The target is a protein from Caulifigura coniformis annotated as a nickel uptake substrate-specific transmembrane region, and the sequence used here may be a single domain of it.

Target sequence: MGVNIPMQSAFRTRPGAAATLALAAFMIAGCSSEDPWKKNRPPVYTTTGIVEVDGRPIEGVTVLFQPVDADKGKPGTAVTDRNGAFTAQTFDPGDGLTEGTHRVSLSKTVMLDKQGNEVKEIREPGDAKETHMIAKKFGAFETSGIEVQIKSDGSNELETFKVTGR

The site spans strands (including T62, L64, T77 and S107 to T109), loops (including P75, Q89 to P93, V119 to P125 and F141) and the helical residue W37. The binder is a 78-residue, largely helical miniprotein.

Starting binder: QMKFIISFAKFFEVLTSAKLSDDAKQKLADKFISDVSASGELSDAQLAALREEVKKLVSSDDPSNYYINQNEIASRPQ

Folding the sequences together gives this model.
Amino acid sequence: MGVNIPMQSAFRTRPGAAATLALAAFMIAGCSSEDPWKKNRPPVYTTTGIVEVDGRPIEGVTVLFQPVDADKGKPGTAVTDRNGAFTAQTFDPGDGLTEGTHRVSLSKTVMLDKQGNEVKEIREPGDAKETHMIAKKFGAFETSGIEVQIKSDGSNELETFKVTGR
Amino acid sequence: QMKFIISFAKFFEVLTSAKLSDDAKQKLADKFISDVSASGELSDAQLAALREEVKKLVSSDDPSNYYINQNEIASRPQ
């Protein structure tokens, strides 16, 4: 029964220097409970875009981002949703990309049977063939011809990646 | 580090392209781990962490919602 509540019922604010110090100490202790290696991460900036293959938004496209300056940047990844849209990540879902220039690659693999039909279930490794749905030049950083600039001054909405199919 | 990210991208694309049998999933995962191990980009501790995350991924009912972040693995203590 020792809970003292009268100070809260007044709702009159006091200069909260002591409470502020206690909260600051609490916040520092909370931060120390996180994995310390995360503190060495370079900053990332929100990055979104759209992929069109032969003029159509396509789901399930893997987008890879290779920083041109590997000493300062980290590679990024994304996968397109049902609207062909993606939000890139580097360390955590949707956190964005490091600042600077990134080379881009795009790929999508589907499994086809001998008749060219998409296989929904594979029981044996030989039952289906991996088929690339995007022209192979786009699947390598060196041949895709796509680069993006990531800026630190806001969110990065990339120009639509317009590529050709197989 | 790029070999790791490329190898995972290939592995994930195939893993999520169709429903695979447990045997096919395991063979695919073993190939991925072998390729990453051979690349030399991860320490033994980081590789062990990757194996645990891959085990979770291949056991998932919906692997398309479960993504292993390569930078996160590579940043863990050696």
């Amino acid at each position: 029964m020792g809970v003292n509540i009268p100070m809260q019922s007044a709702f009159r604010t006091r200069p909260g220097a002591a409470a502020t110090l206690a909260l600051a100490a609490f916040m520092i202790a909370g931060c120390s409970s996180e994995d310390p290696w995360k503190k060495n991460r370079p900053p990332v900036y929100t990055t979104t875009g759209i992929v069109e293959v032969d003029g159509r938004p396509i789901e399930g496209v893997t987008v890879l981002f290779q920083p041109v300056d590997a000493d300062k940047g980290k590679p990024g990844t994304a996968v397109t949703d049902r609207n062909g849209a993606f939000t890139a990540q580097t360390f955590d879902p949707g956190d964005g990309l490091t600042e600077g220039t990134h080379r881009v690659s795009l790929s999508k693999t589907v499994m086809l049977d001998k008749q060219g039909n998409e296989v929904k279930e594979i029981r044996e490794p030989g039952d289906a063939k991996e088929t690339h749905m995007i022209a192979k030049k786009f699947g390598a950083f060196e041949t895709s011809g796509i680069e993006v600039q990531i800026k630190s001054d806001g969110s990065n909405e990339l120009e639509t990646f317009k590529v050709t199919g197989r | 580090q790029m070999k790791f990210i490329i190898s995972f991208a290939k592995f994930f694309e195939v893993l999520t392209s169709a429903k695979l049998s447990d045997d096919a999933k395991q063979k695919l995962a073993d190939k991925f781990i072998s390729d990453v191990s051979a690349s030399g980009e991860l320490s033994d501790a980081q590789l062990a962490a990757l194996r645990e995350e891959v085990k979770k991924l291949v056991s998932s009912d919906d692997p398309s919602n479960y993504y292993i972040n390569q930078n996160e693995i590579a940043s863990r203590p050696q």

Each trial makes one swap in the binder and is compared with the parent sequence, the best design up to that point. All structures and binding effects described here are computed, not measured.

## Trial 1: E13Y

In the binder's first helix, E13 hydrogen-bonds to target T62, S107 and T109. With tyrosine in its place, predicted binding is much weaker, and the binder can no longer be placed reliably. A bulky ring probably cannot replace a carboxylate that accepts bonds from clustered hydroxyls. E13 stays.

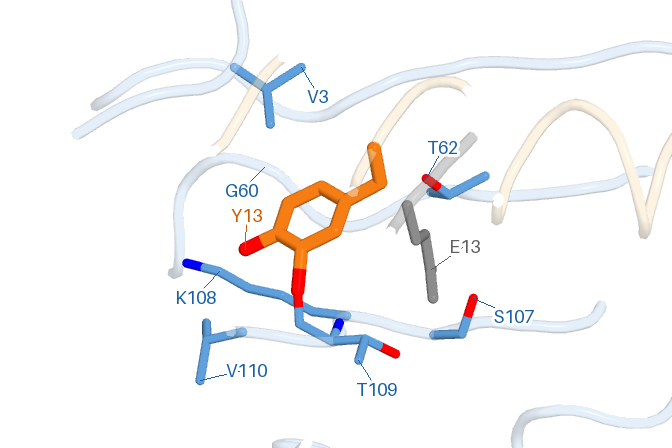
E13Y near target T62, S107 and T109, with the old side chain gray, the new one orange and target residues blue. Only one of the repeated predictions is pictured each time, with dashes for its possible hydrogen bonds; the description keeps to bonds found in a majority of the models.

## Trial 2: L20Y

Binder L20 lies in a loop, against target I122. Tyrosine here is expected to enhance affinity, and joins the parent sequence. It keeps the I122 contact, while binder A24 reaches target E124 and binder Y67 reaches target P93. The broader ring may seat the loop better.

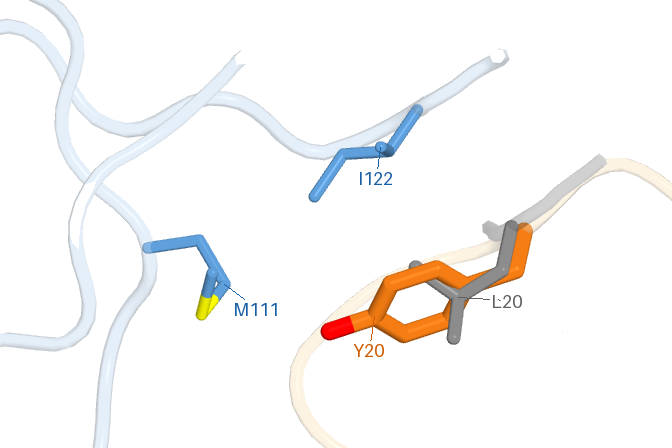
L20Y beside target M111 and I122.

## Trial 3: Y20G

The same binder position, resting on target I122, now becomes glycine. Predicted binding is far weaker, so Y20 remains. Glycine only grazes I122, the binder shifts, and its A24 leaves target P125. Removing the side chain likely costs both nonpolar burial and loop rigidity.

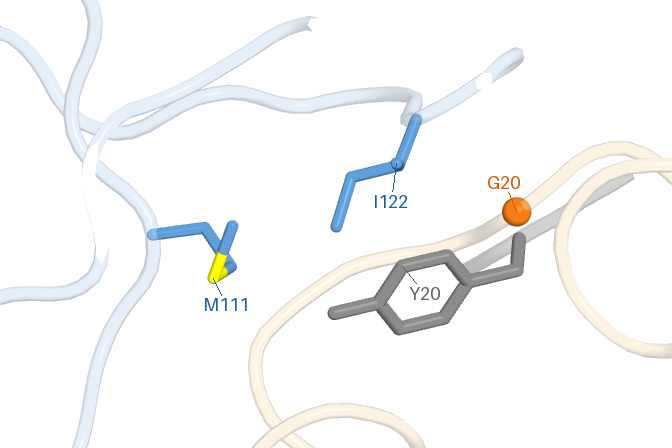
Y20G beside target M111 and I122.

## Trial 4: N71L

N71, in the binder's fourth helix, hydrogen-bonds to the target backbone at P75 and T90 and touches F91. Leucine leaves predicted binding essentially unchanged and is not adopted. It lies against target T90 and F91, so nonpolar contact may offset the lost hydrogen bonds.

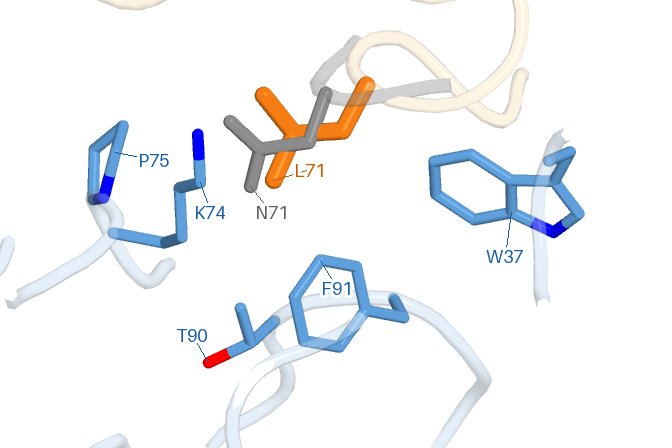
N71L among target P75, T90 and F91.

## Trial 5: A9F

A9, in the binder's first helix, touches target L64. Predicted binding is stronger with phenylalanine, which is carried forward. The ring spans target T62, L64 and T77, plausibly covering strand surface that alanine leaves open. As the binder shifts, its I68 gains a backbone hydrogen bond to target Q89, while its K10 loses a salt bridge to target E130 and its R76 leaves target W37.

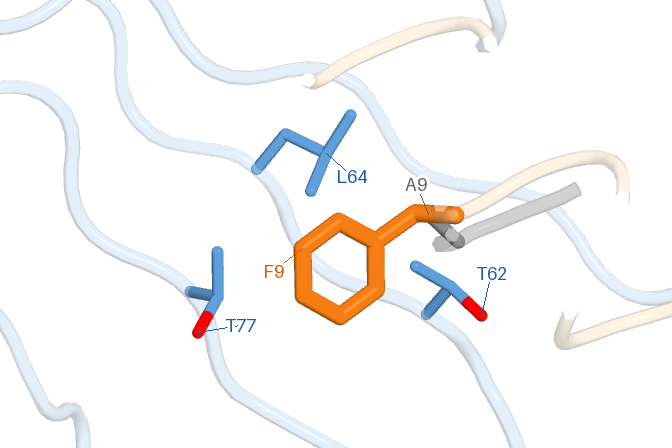
A9F facing target T62, L64 and T77.

## Trial 6: I68V

Binder loop residue I68 bonds to target Q89 through its backbone. Shortening it to valine is expected to reduce affinity, so isoleucine is kept. The hydrogen bond survives, though binder F9 slips off target T62. The contacts offer no clear explanation.

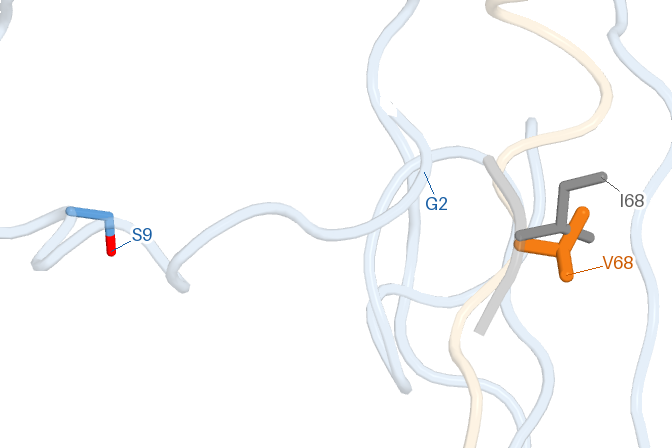
I68V with target G2 and S9.

## Trial 7: F9H

Histidine replaces binder F9, which covers target T62, L64 and T77. Predicted binding is weaker, and F9 stays. Histidine touches the same residues, but hydrogen bonds from binder E13 to the target T109 backbone and from binder I68 to target Q89 disappear. A smaller, more polar ring probably suits the surface around L64 less well.

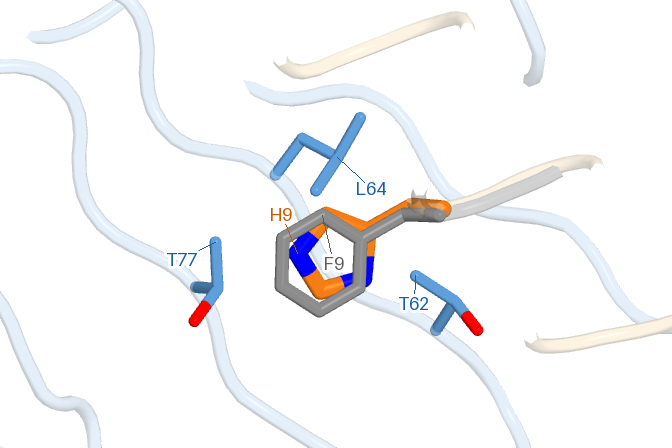
F9H facing target T62, L64 and T77.

## Trial 8: N71Q

This swap lengthens binder N71, the partner of the target backbone at P75 and T90, by a methylene. It is expected to reduce affinity sharply and is rejected. Glutamine still touches target F91, but the hydrogen bonds vanish and the binder moves. Since leucine is tolerated, the likely problem is an amide that reaches too far and offers no nonpolar compensation.

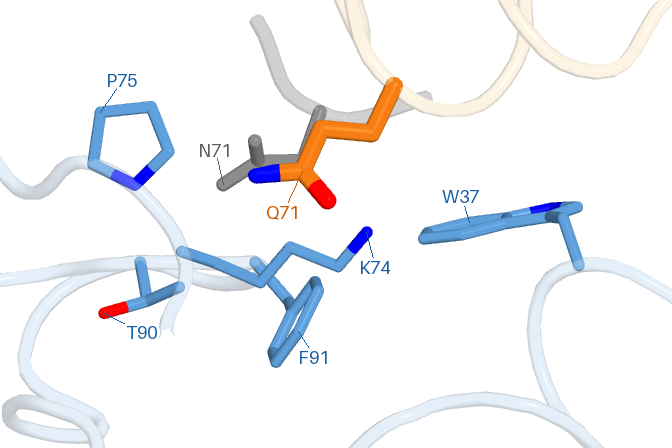
N71Q among target P75, T90 and F91.

## Trial 9: R76A

R76, near the binder's C-terminus, has no persistent target contact in the parent sequence. With alanine, predicted binding is much weaker, so arginine remains. Alanine makes no lasting contact either, but the binder shifts and its N71 loses the bond to target P75. The effect appears indirect, and its cause is unclear.

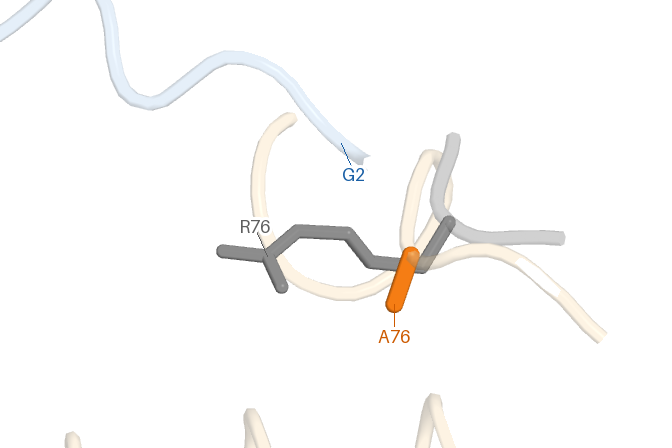
R76A with target G2, the old binder superposed on the new pose.

## Trial 10: S17T

At the end of the binder's first helix, S17 brushes target T109, V110, M111 and V119. Threonine weakens predicted binding and is dropped. It hydrogen-bonds to the target T109 backbone and meets M111, while binder F9 leaves target T62. Its branched side chain may strain the helix end enough to outweigh the added contacts.

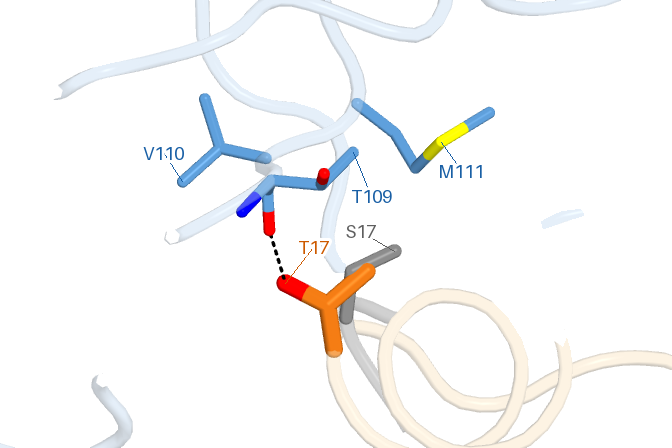
S17T beside target T109, V110 and M111.

## Trial 11: Y67P

Binder loop residue Y67 lies across target Q89, D92 and P93 and hydrogen-bonds to the F91 backbone. Proline is expected to reduce affinity greatly, and Y67 is retained. None of these contacts persists, probably because proline lacks the ring's reach and constrains the loop.

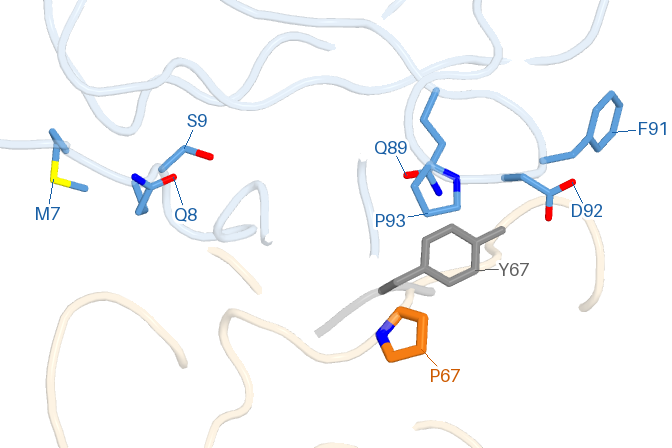
Y67P near target Q89, F91, D92 and P93.

## Trial 12: Y66F

The neighbouring binder residue, Y66, makes no sustained contact with the target. Removing its hydroxyl gives stronger predicted binding, and F66 enters the parent sequence. F66 also has no lasting contact, but binder Y67 now rests on target F91 and hydrogen-bonds to D92, suggesting a better-positioned loop. Binder F9 loses target T62 here too, so that contact seems dispensable.

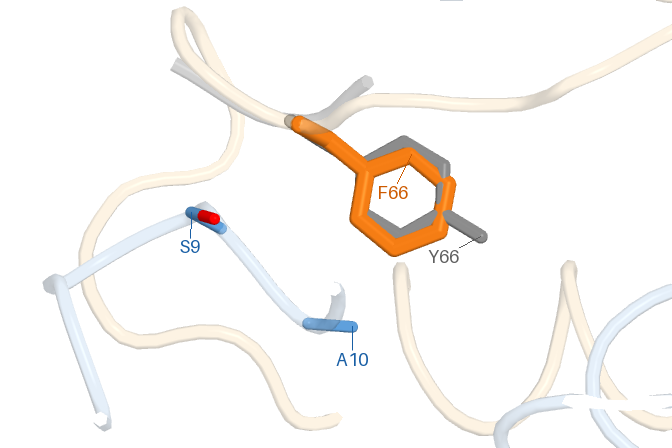
Y66F with target S9 and A10.

## Trial 13: E72W

E72, in the binder's fourth helix, leans on target W37. Predicted binding falls steeply with tryptophan, so glutamate stays. The indole touches target W37, K38 and R41, but binder Y67 loses its new F91 and D92 interactions, and binder Q70 its bond to target P75. The bulk may displace this segment, and the swap also removes a negative charge near basic target residues.

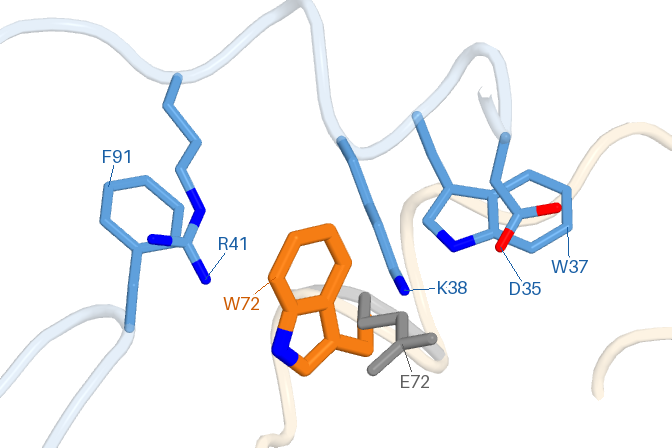
E72W near target W37, K38 and R41.

## Trial 14: Q70M

Binder Q70, in the same helix, hydrogen-bonds to the target P75 backbone. Methionine is expected to reduce affinity and is not kept. It finds no stable partner, and binder M2 trades target Q66 and F141 for P67. Loss of the amide's hydrogen bond is a likely cause.

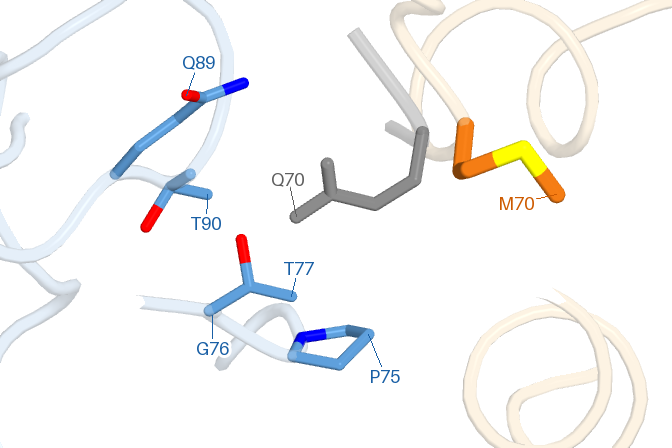
Q70M near target P75, G76 and T77.

## Trial 15: I6R

I6, in the binder's first helix, sits against target F141. Arginine makes predicted binding far weaker, leaving the parent sequence unchanged. It holds no lasting contact, and the binder repositions, with its M2 leaving target Q66, P75 and F141. A long, charged side chain probably fits this hydrophobic patch poorly.

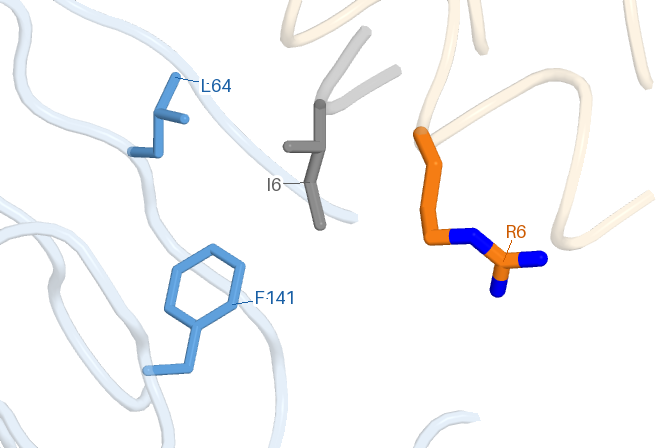
I6R beside target L64 and F141.

## Trial 16: D62N

Binder D62 occupies a loop with no regular target contact. Predicted binding is about the same with asparagine, and aspartate is kept. Asparagine also stays clear of the target, so this charge appears to matter little.

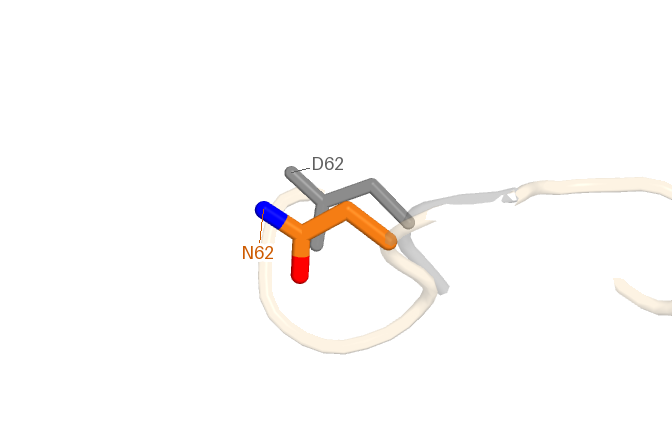
D62N, with no target residue close enough to draw.

## Trial 17: N69F

Binder loop residue N69 touches target F91 and hydrogen-bonds to its backbone. Phenylalanine is expected to reduce affinity severely, so N69 remains. The ring forms no enduring contact, and binder E13 loses hydrogen bonds to target T62 and T109. Losing a compact polar anchor may unsettle the wider interface.

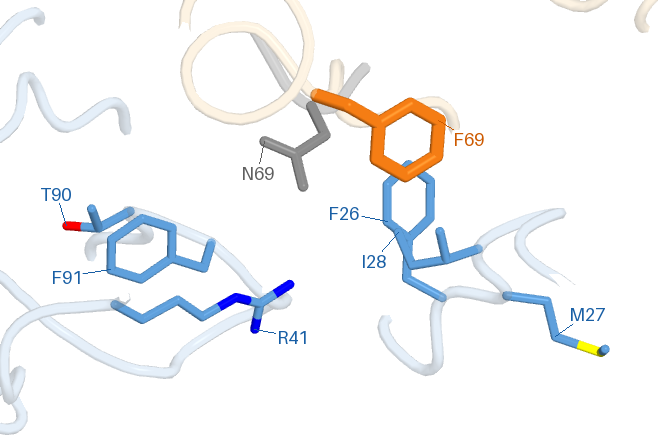
N69F near target R41, T90 and F91.

## Final design and preferences of the site

The best design carries A9F, L20Y and Y66F. Its predicted binding is much stronger than that of the starting binder, and its interface is modelled with confidence.

Final binder: QMKFIISFFKFFEVLTSAKYSDDAKQKLADKFISDVSASGELSDAQLAALREEVKKLVSSDDPSNFYINQNEIASRPQ

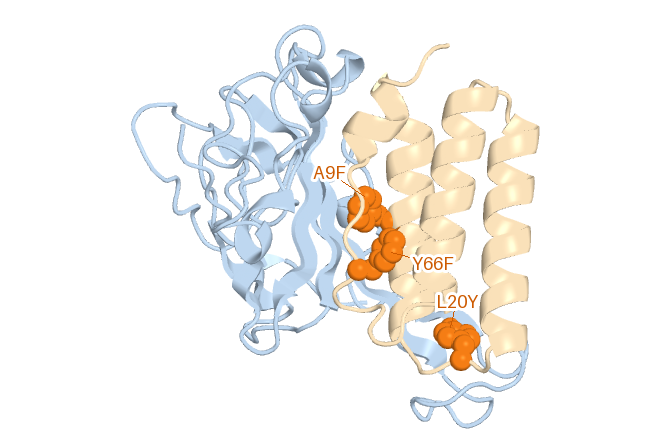
The final complex, with the target pale blue, the binder pale orange and side chains that differ from the start as orange spheres.

Along the binder's first helix, the predictions favor a nonpolar face, with I6 against target F141 and phenylalanine at 9 over target L64 and T77, followed by E13 bonding to target T62, S107 and T109. In the next loop they favor a large side chain at 20 against target I122, tyrosine being the best tried. Binder K19 and S21, never varied, pair with the target backbone alongside it.

Around target P75 and Q89 to P93, the predictions favor the binder's aromatic Y67 and the amides of N69, Q70 and N71, although leucine is tolerated at 71. They also favor binder E72 beside target W37, and F66, I68 and R76, whose side chains seem to act indirectly.

The predictions argue against arginine at binder position 6, histidine at 9, threonine at 17, glycine at 20, proline at 67, glutamine at 71, methionine at 70, and bulky rings at 13, 69 or 72. Added contacts alone do not ensure stronger predicted binding, particularly when existing ones are disturbed.